The target was a DUF2007 domain-containing protein from Clostridia.

Target sequence: MNGMALLAVVYPPEDSIIEGVLQTAGIKVLKLRESIAPVEGIAIGPLAEIKIYVPEDQLQTARDILSWAQQ

Starting nanobody, numbered sequentially rather than by an antibody scheme: QVQLVESGGGSVQAGGSLRLSCAASGSTSYIFVMGWFRQAPGKEREGVAALNRLTGRTYYADSVKGRFTVSLDNAKNTVYLQMNSLKPEDTALYYCAASEIITSAVFRPEEYDYWGQGTQVTVSA

A model of the two together, with the target as the first chain:
Amino acid sequence: MNGMALLAVVYPPEDSIIEGVLQTAGIKVLKLRESIAPVEGIAIGPLAEIKIYVPEDQLQTARDILSWAQQ
Amino acid sequence: QVQLVESGGGSVQAGGSLRLSCAASGSTSYIFVMGWFRQAPGKEREGVAALNRLTGRTYYADSVKGRFTVSLDNAKNTVYLQMNSLKPEDTALYYCAASEIITSAVFRPEEYDYWGQGTQVTVSA
Repeated sequence: MNGMALLAVVYPPEDSIIEGVLQTAGIKVLKLRESIAPVEGIAIGPLAEIKIYVPEDQLQTARDILSWAQQ
Repeated sequence: QVQLVESGGGSVQAGGSLRLSCAASGSTSYIFVMGWFRQAPGKEREGVAALNRLTGRTYYADSVKGRFTVSLDNAKNTVYLQMNSLKPEDTALYYCAASEIITSAVFRPEEYDYWGQGTQVTVSA
């Protein structure tokens, strides 16, 4: 079973940018949005933290793609 | 594995300047964030400054903004912290940290995979 590996912990719109680059390269992306609802009864905040996961066997490829995009 | 080695700490009078260096060696290709933390005796470790290598974005704690500057020399895999207008409150052990996670939560120590041993900065009144 291929597990998922954490790639990034970001806020919008950085999550959409990273997702778009990886999807164009054919990498499956899972985004999990952290909510503050359990503590304060508020379900959604405008600056919610987003964790981006990719398949473990694609983690190195995802990092390579993003590193090359920087340069 | 990544090793981080800080240097440039020392003693200086208030109003003075110091430049800290953090040289990264080893498997550094996937280091996306580098940051500086500090810990004064009896206090919790706190974030000071950080740099995202992917975006070039820099981050500063409010207490140091305008006085400290973080920068990166990619060719040397070295991050710097220029500390100007130093105050006695800046006295602490300063740590370099590096992360393989592309994080915007740069002042959470839990986001960092590698840590240096620290370099002491002492600012006298």

All structures and binding outcomes here were predicted by computer, not measured in an assay.

## Round 1: CDR1 and CDR3 together

The first round combined Tyr30His, Ile31Val and Ser104Thr. The binder's Tyr30 lay against target Gln60, Arg63 and Asp64, hydrogen bonding to Asp64, while Ile31 had no steady partner. Binder Ser104 paired backbones with target Val9, touched Tyr11 and hydrogen bonded to Glu14.

With these edits, predicted binding was down against the starting design. His30 kept the Asp64 bond, but Thr104 lost the one to Glu14, a possible cause that this combination could not isolate.

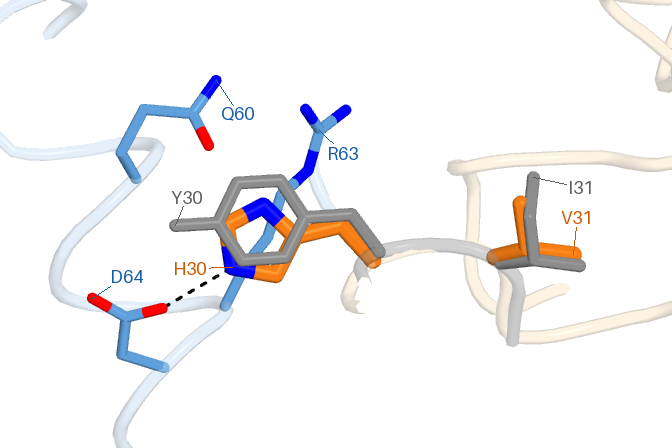
Tyr30His and Ile31Val near target Gln60, Arg63 and Asp64, with old side chains gray, new ones orange and target residues blue. Here and below, any dashes link polar atoms that lie close in one sampled model; the description keeps to bonds found in a majority of the models.

## Round 2: Tyrosine at 104

Ser104Tyr put a large ring in place of the CDR3 serine beside target Val9, Tyr11 and Glu14. The edit pushed predicted binding sharply downward. No reliable pose emerged, perhaps because tyrosine could not fit where the backbones paired.

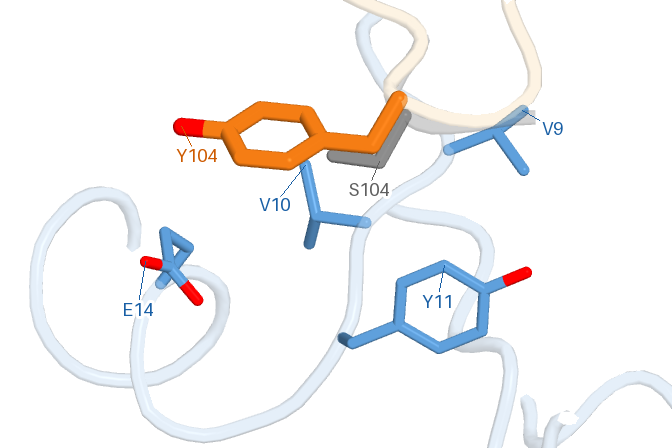
Ser104Tyr beside target Val9, Tyr11 and Glu14.

## Round 3: Threonine at 104

Ser104Thr added just a methyl group to the same serine. Predicted binding deteriorated greatly, and the complex could not be modelled with confidence. Even a small branch seemed unwelcome here, though why Round 1 suffered less was unclear.

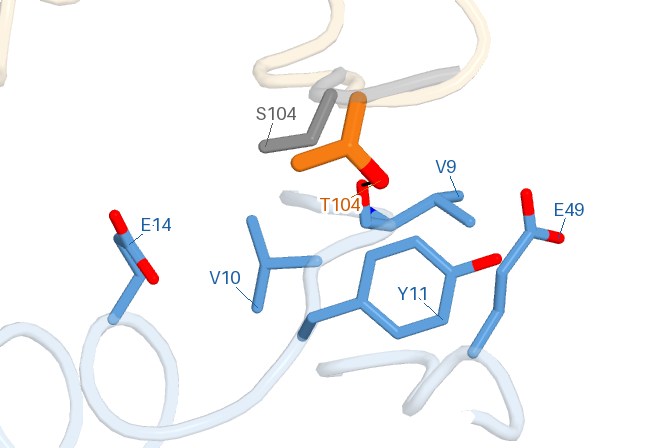
Ser104Thr with target Val9, Tyr11, Glu14 and Glu49.

## Round 4: Arginine at 103

Thr103Arg replaced a CDR3 residue that only grazed target Val9. What it did was boost predicted binding, and this design became the current lead.

Arg103 itself merely brushed target Val9 and Val10. Elsewhere, binder Leu54 and Ile102 reached target Ile18 and Ser104 reached Val10, although Ile102 left Leu7. The benefit may have come from the loops settling differently.

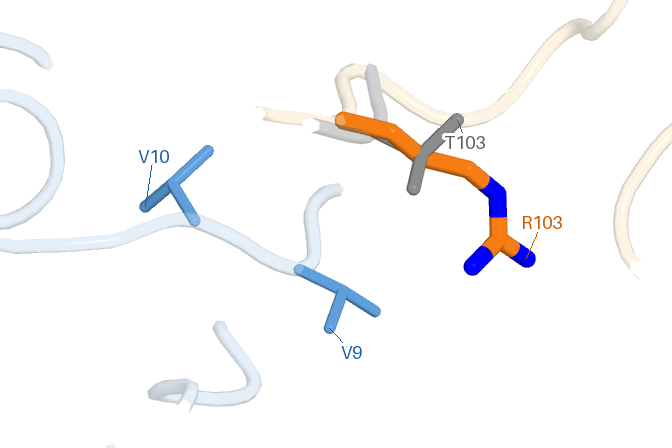
Thr103Arg next to target Val9 and Val10.

## Round 5: Positions 30, 33 and 104

Next came Tyr30His, Val33Thr and Ser104Thr. Binder Tyr30 rested on target Gln60, Arg63 and Asp64, Val33 had no lasting contact, and Ser104 bonded to target Val9, Tyr11 and Glu14.

With this trio included, the binder was expected to fall far short of the current lead. His30 packed less broadly than tyrosine, and Thr104 kept its bonds to the target backbone but lost the one to Glu14. Either change could have contributed.

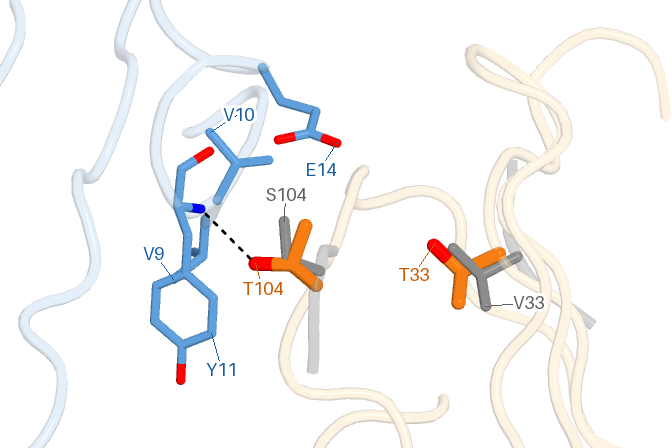
Ser104Thr and Val33Thr with target Val9, Tyr11 and Glu14.

## Round 6: Rearranging arginines

This round joined Asn52Arg and Ile101Arg with the reversion Arg103Thr. On the binder, Asn52 in CDR2 had no steady partner, Ile101 covered target Leu6, Leu7 and Ala8, and Arg103 skimmed Val9 and Val10.

The computed verdict was an improvement, and all three edits entered the current lead. Arg52 formed a salt bridge with target Glu14, while Arg101 held no steady contact. The binder's Ser29 and Ile31 gained backbone hydrogen bonds to target Gln70, and Tyr30 traded Gln60 for Ser67. The new charge pair was a plausible contributor, but it was not added alone.

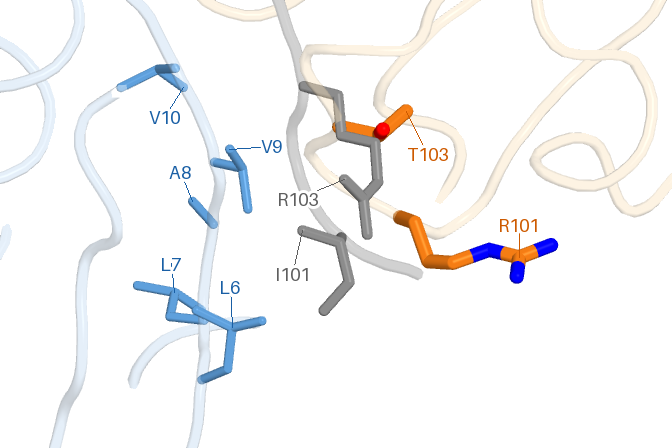
Ile101Arg and Arg103Thr along target Leu6 through Val10.

## Round 7: Tryptophan at 52

Arg52Trp exchanged the salt-bridge partner of target Glu14 for an aromatic side chain. Predicted binding was about flat against the current lead, so arginine stayed. Trp52 packed against target Val10, Glu14 and Ile18, which may have offset losing both the salt bridge and binder Thr55's bond to Glu14.

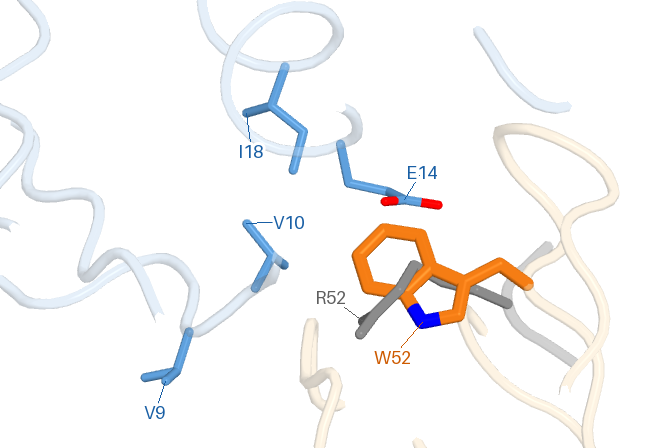
Arg52Trp among target Val10, Glu14 and Ile18.

## Round 8: Threonine at 53

Arg53Thr shortened a CDR2 side chain that leaned on target Gln70. This drove predicted binding steeply downward. Thr53 touched target Trp68 instead, and binder Ile31 and Leu54 lost their backbone bonds to Gln70. The long side chain had probably helped hold that network together.

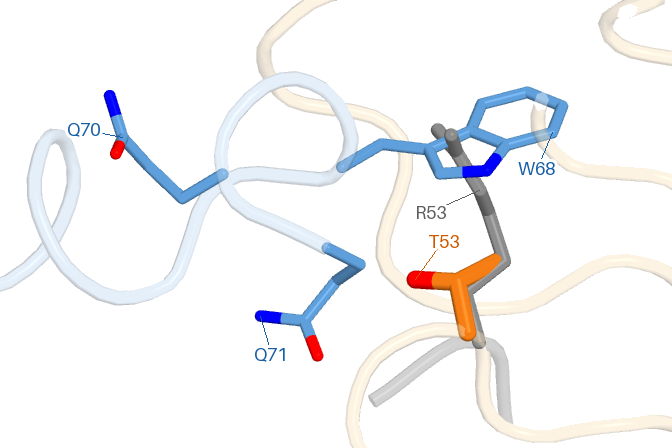
Arg53Thr near target Trp68, Gln70 and Gln71.

## Round 9: Arginine at 30

Tyr30Arg replaced the CDR1 tyrosine that lay across target Arg63, Asp64 and Ser67 and hydrogen bonded to Asp64. Modelled binding deteriorated badly. Arg30 made a salt bridge with Asp64, but the ring's packing vanished, as did the bridge from binder Arg57 to target Glu14. A charge pair apparently could not replace a ring lying on the helix.

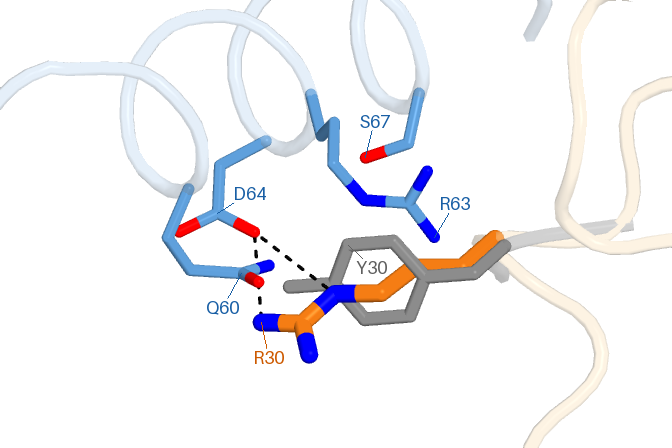
Tyr30Arg facing target Arg63, Asp64 and Ser67.

## Round 10: An edit in each loop

Ile31Val, Arg52Asp and Ala105Ser came together. Binder Ile31 had a backbone bond to target Gln70, Arg52 paired with Glu14, and Ala105 had no stable contact.

What the set did was reduce predicted binding. Asp52 placed a negative charge beside the target's negative Glu14, and Val31 lost the Gln70 bond. These costs likely outweighed a new hydrogen bond from Ser105 to target Glu49.

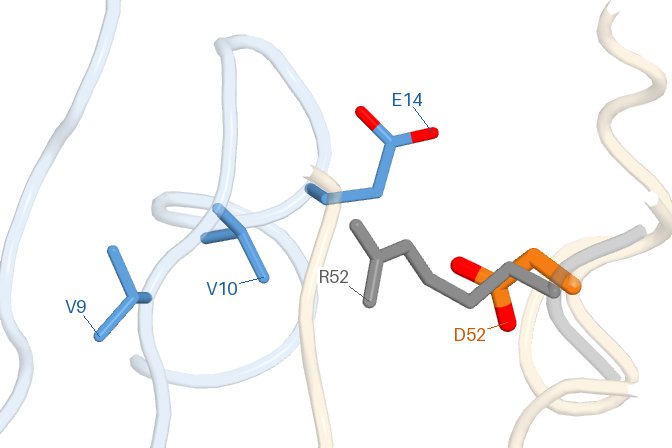
Arg52Asp with target Val9, Val10 and Glu14.

## Round 11: Positions 30, 32 and 54

The edits were Tyr30Leu, Phe32Trp and Leu54Arg. Binder Tyr30 covered target Arg63, Asp64 and Ser67; Phe32 met Leu66, Ser67 and Gln70; and Leu54 met Ile18, Ala69 and Gln70.

Carrying these edits, the binder was predicted to trail the current lead by a wide margin. There was no trustworthy pose to inspect. Losing a ring, enlarging another or putting charge against a nonpolar patch could each have been responsible.

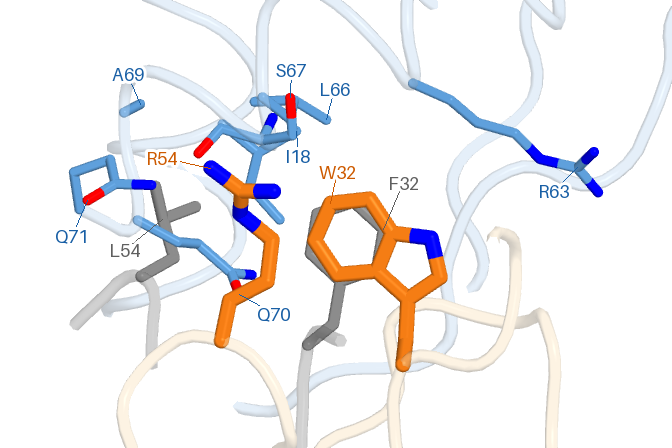
Phe32Trp and Leu54Arg around target Ile18, Leu66, Ser67, Ala69 and Gln70.

## Round 12: Isoleucine at 57

Arg57Ile replaced a CDR2 arginine that touched target Tyr11, bonded to the Pro12 backbone and formed a salt bridge with Glu14. The prediction was an improvement, and the edit joined the current lead.

Ile57 only grazed target Pro13 and Glu14, while binder Ser29 gained a backbone bond to target Ser67. These contacts did not readily explain the gain. Perhaps a second arginine was surplus with Arg52 already serving Glu14.

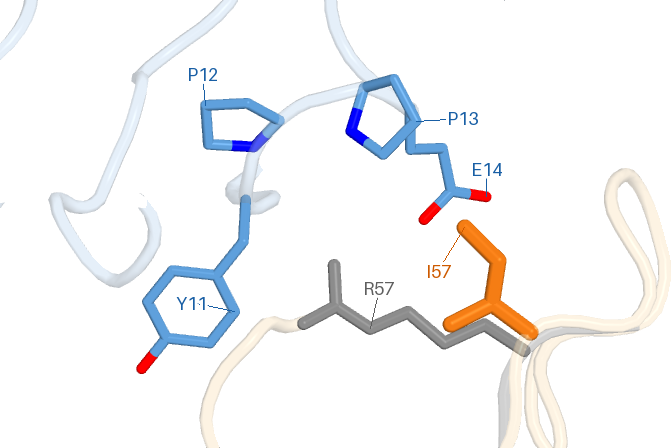
Arg57Ile beside target Tyr11, Pro12, Pro13 and Glu14.

## Round 13: Leucine at 59

Tyr59Leu removed a CDR2 ring that rested on target Tyr11. Computed binding was roughly level with the current lead, which kept its tyrosine. Leu59 made no steady contact and binder Ser29 lost its bond to target Ser67, suggesting that neither interaction was essential.

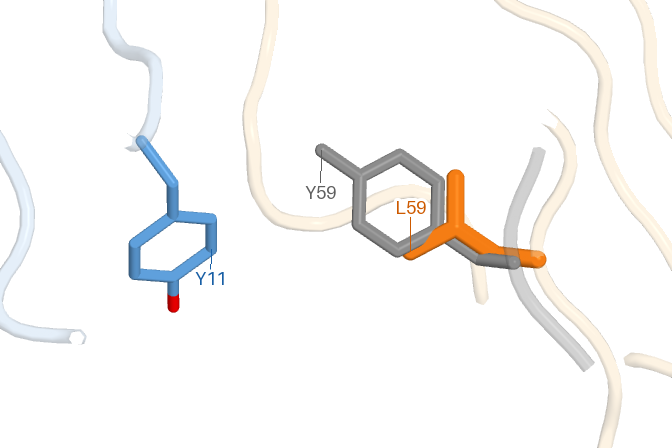
Tyr59Leu near target Tyr11.

## Round 14: Arginine at 30 with Ile57 present

Tyr30Arg was now tried on the newer lead, where the tyrosine touched target Arg63 and Ser67 and bonded to Asp64. It sent predicted binding far downward. Arg30 hydrogen bonded to target Gln60 but sat near the positive Arg63. Repulsion may have contributed, though lost ring packing would account for both this result and Round 9.

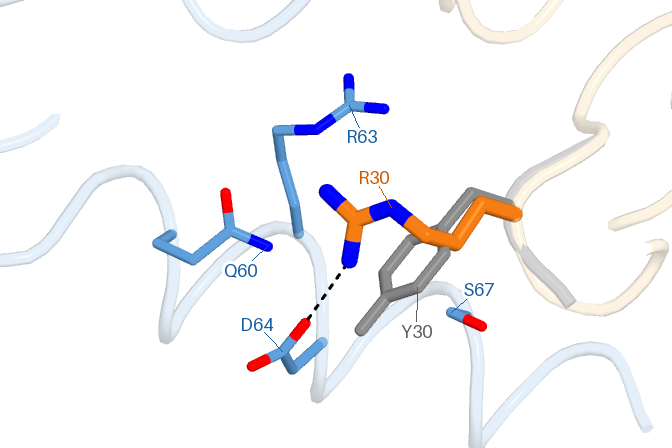
Tyr30Arg with target Gln60, Arg63, Asp64 and Ser67.

## Round 15: Positions 31, 53 and 100

This round combined Ile31Thr, Arg53Tyr and Glu100Asp. Binder Ile31 and Arg53 both engaged target Gln70, and Glu100 in CDR3 made a backbone bond to target Arg63.

Predicted binding deteriorated severely, leaving no dependable model of the complex. Disruption around Gln70 would fit Round 8, but no single edit could be blamed.

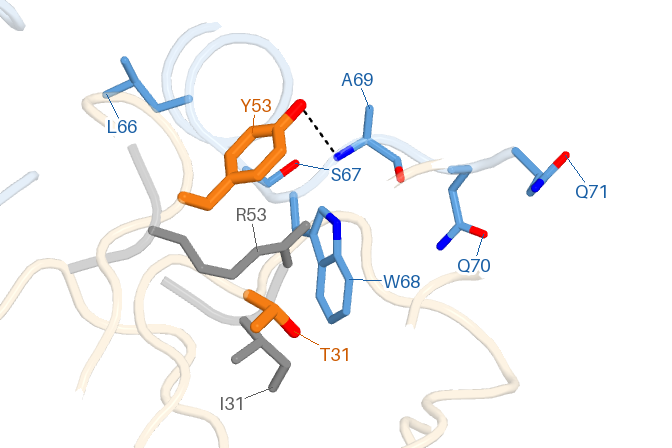
Arg53Tyr and Ile31Thr along target Leu66 through Gln71.

## Round 16: Lysine at 53

Arg53Lys changed the side chain resting on target Gln70. What it did was leave predicted binding about where it was, so arginine remained. Lys53 kept that packing, although binder Ser29 lost its bond to Gln70. Either long, positive side chain seemed able to do the job.

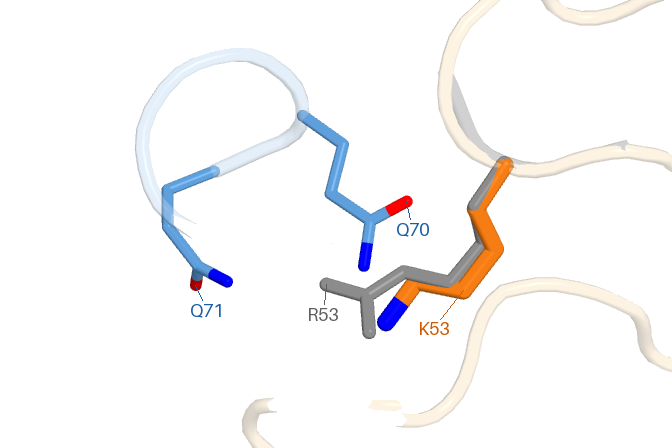
Arg53Lys beside target Gln70 and Gln71.

## What the predictions favored

The best design came from Round 12. It carried Asn52Arg, Arg57Ile and Ile101Arg, and was predicted to bind far better than the starting nanobody.

Final sequence: QVQLVESGGGSVQAGGSLRLSCAASGSTSYIFVMGWFRQAPGKEREGVAALRRLTGITYYADSVKGRFTVSLDNAKNTVYLQMNSLKPEDTALYYCAASERITSAVFRPEEYDYWGQGTQVTVSA

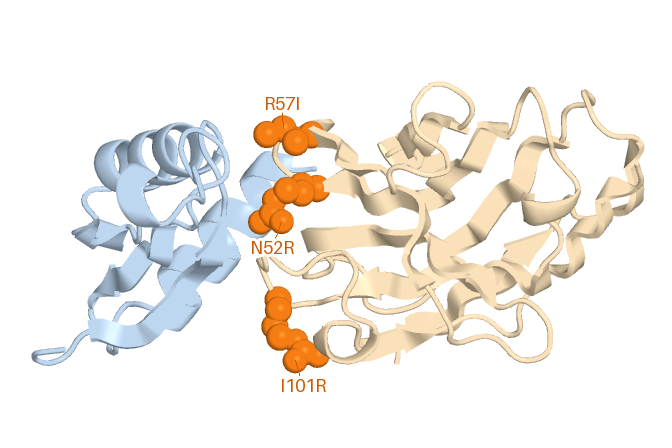
The final complex, with the target pale blue, the binder pale orange and side chains that differ from the start as orange spheres.

Along the target's strand, the predictions favored backbone pairing from binder Ile102 and Ser104 to target Val9, with a small serine at 104. On the helix spanning target Arg63 to Gln70, they favored binder Tyr30's ring and a long arginine or lysine at 53. The binder's Phe32 and Leu54 added nonpolar packing, though neither was tested alone, and Ser29, Ile31 and Leu54 held target Gln70 through backbone bonds.

Opposite target Glu14, binder position 52 accepted either a positive arginine or a broadly packing tryptophan. Position 57 did better with isoleucine than arginine, and 59 tolerated leucine. The binder changes to avoid were larger side chains at 104, arginine at 30, threonine at 53 and, on evidence from a combined edit, a negative charge at 52.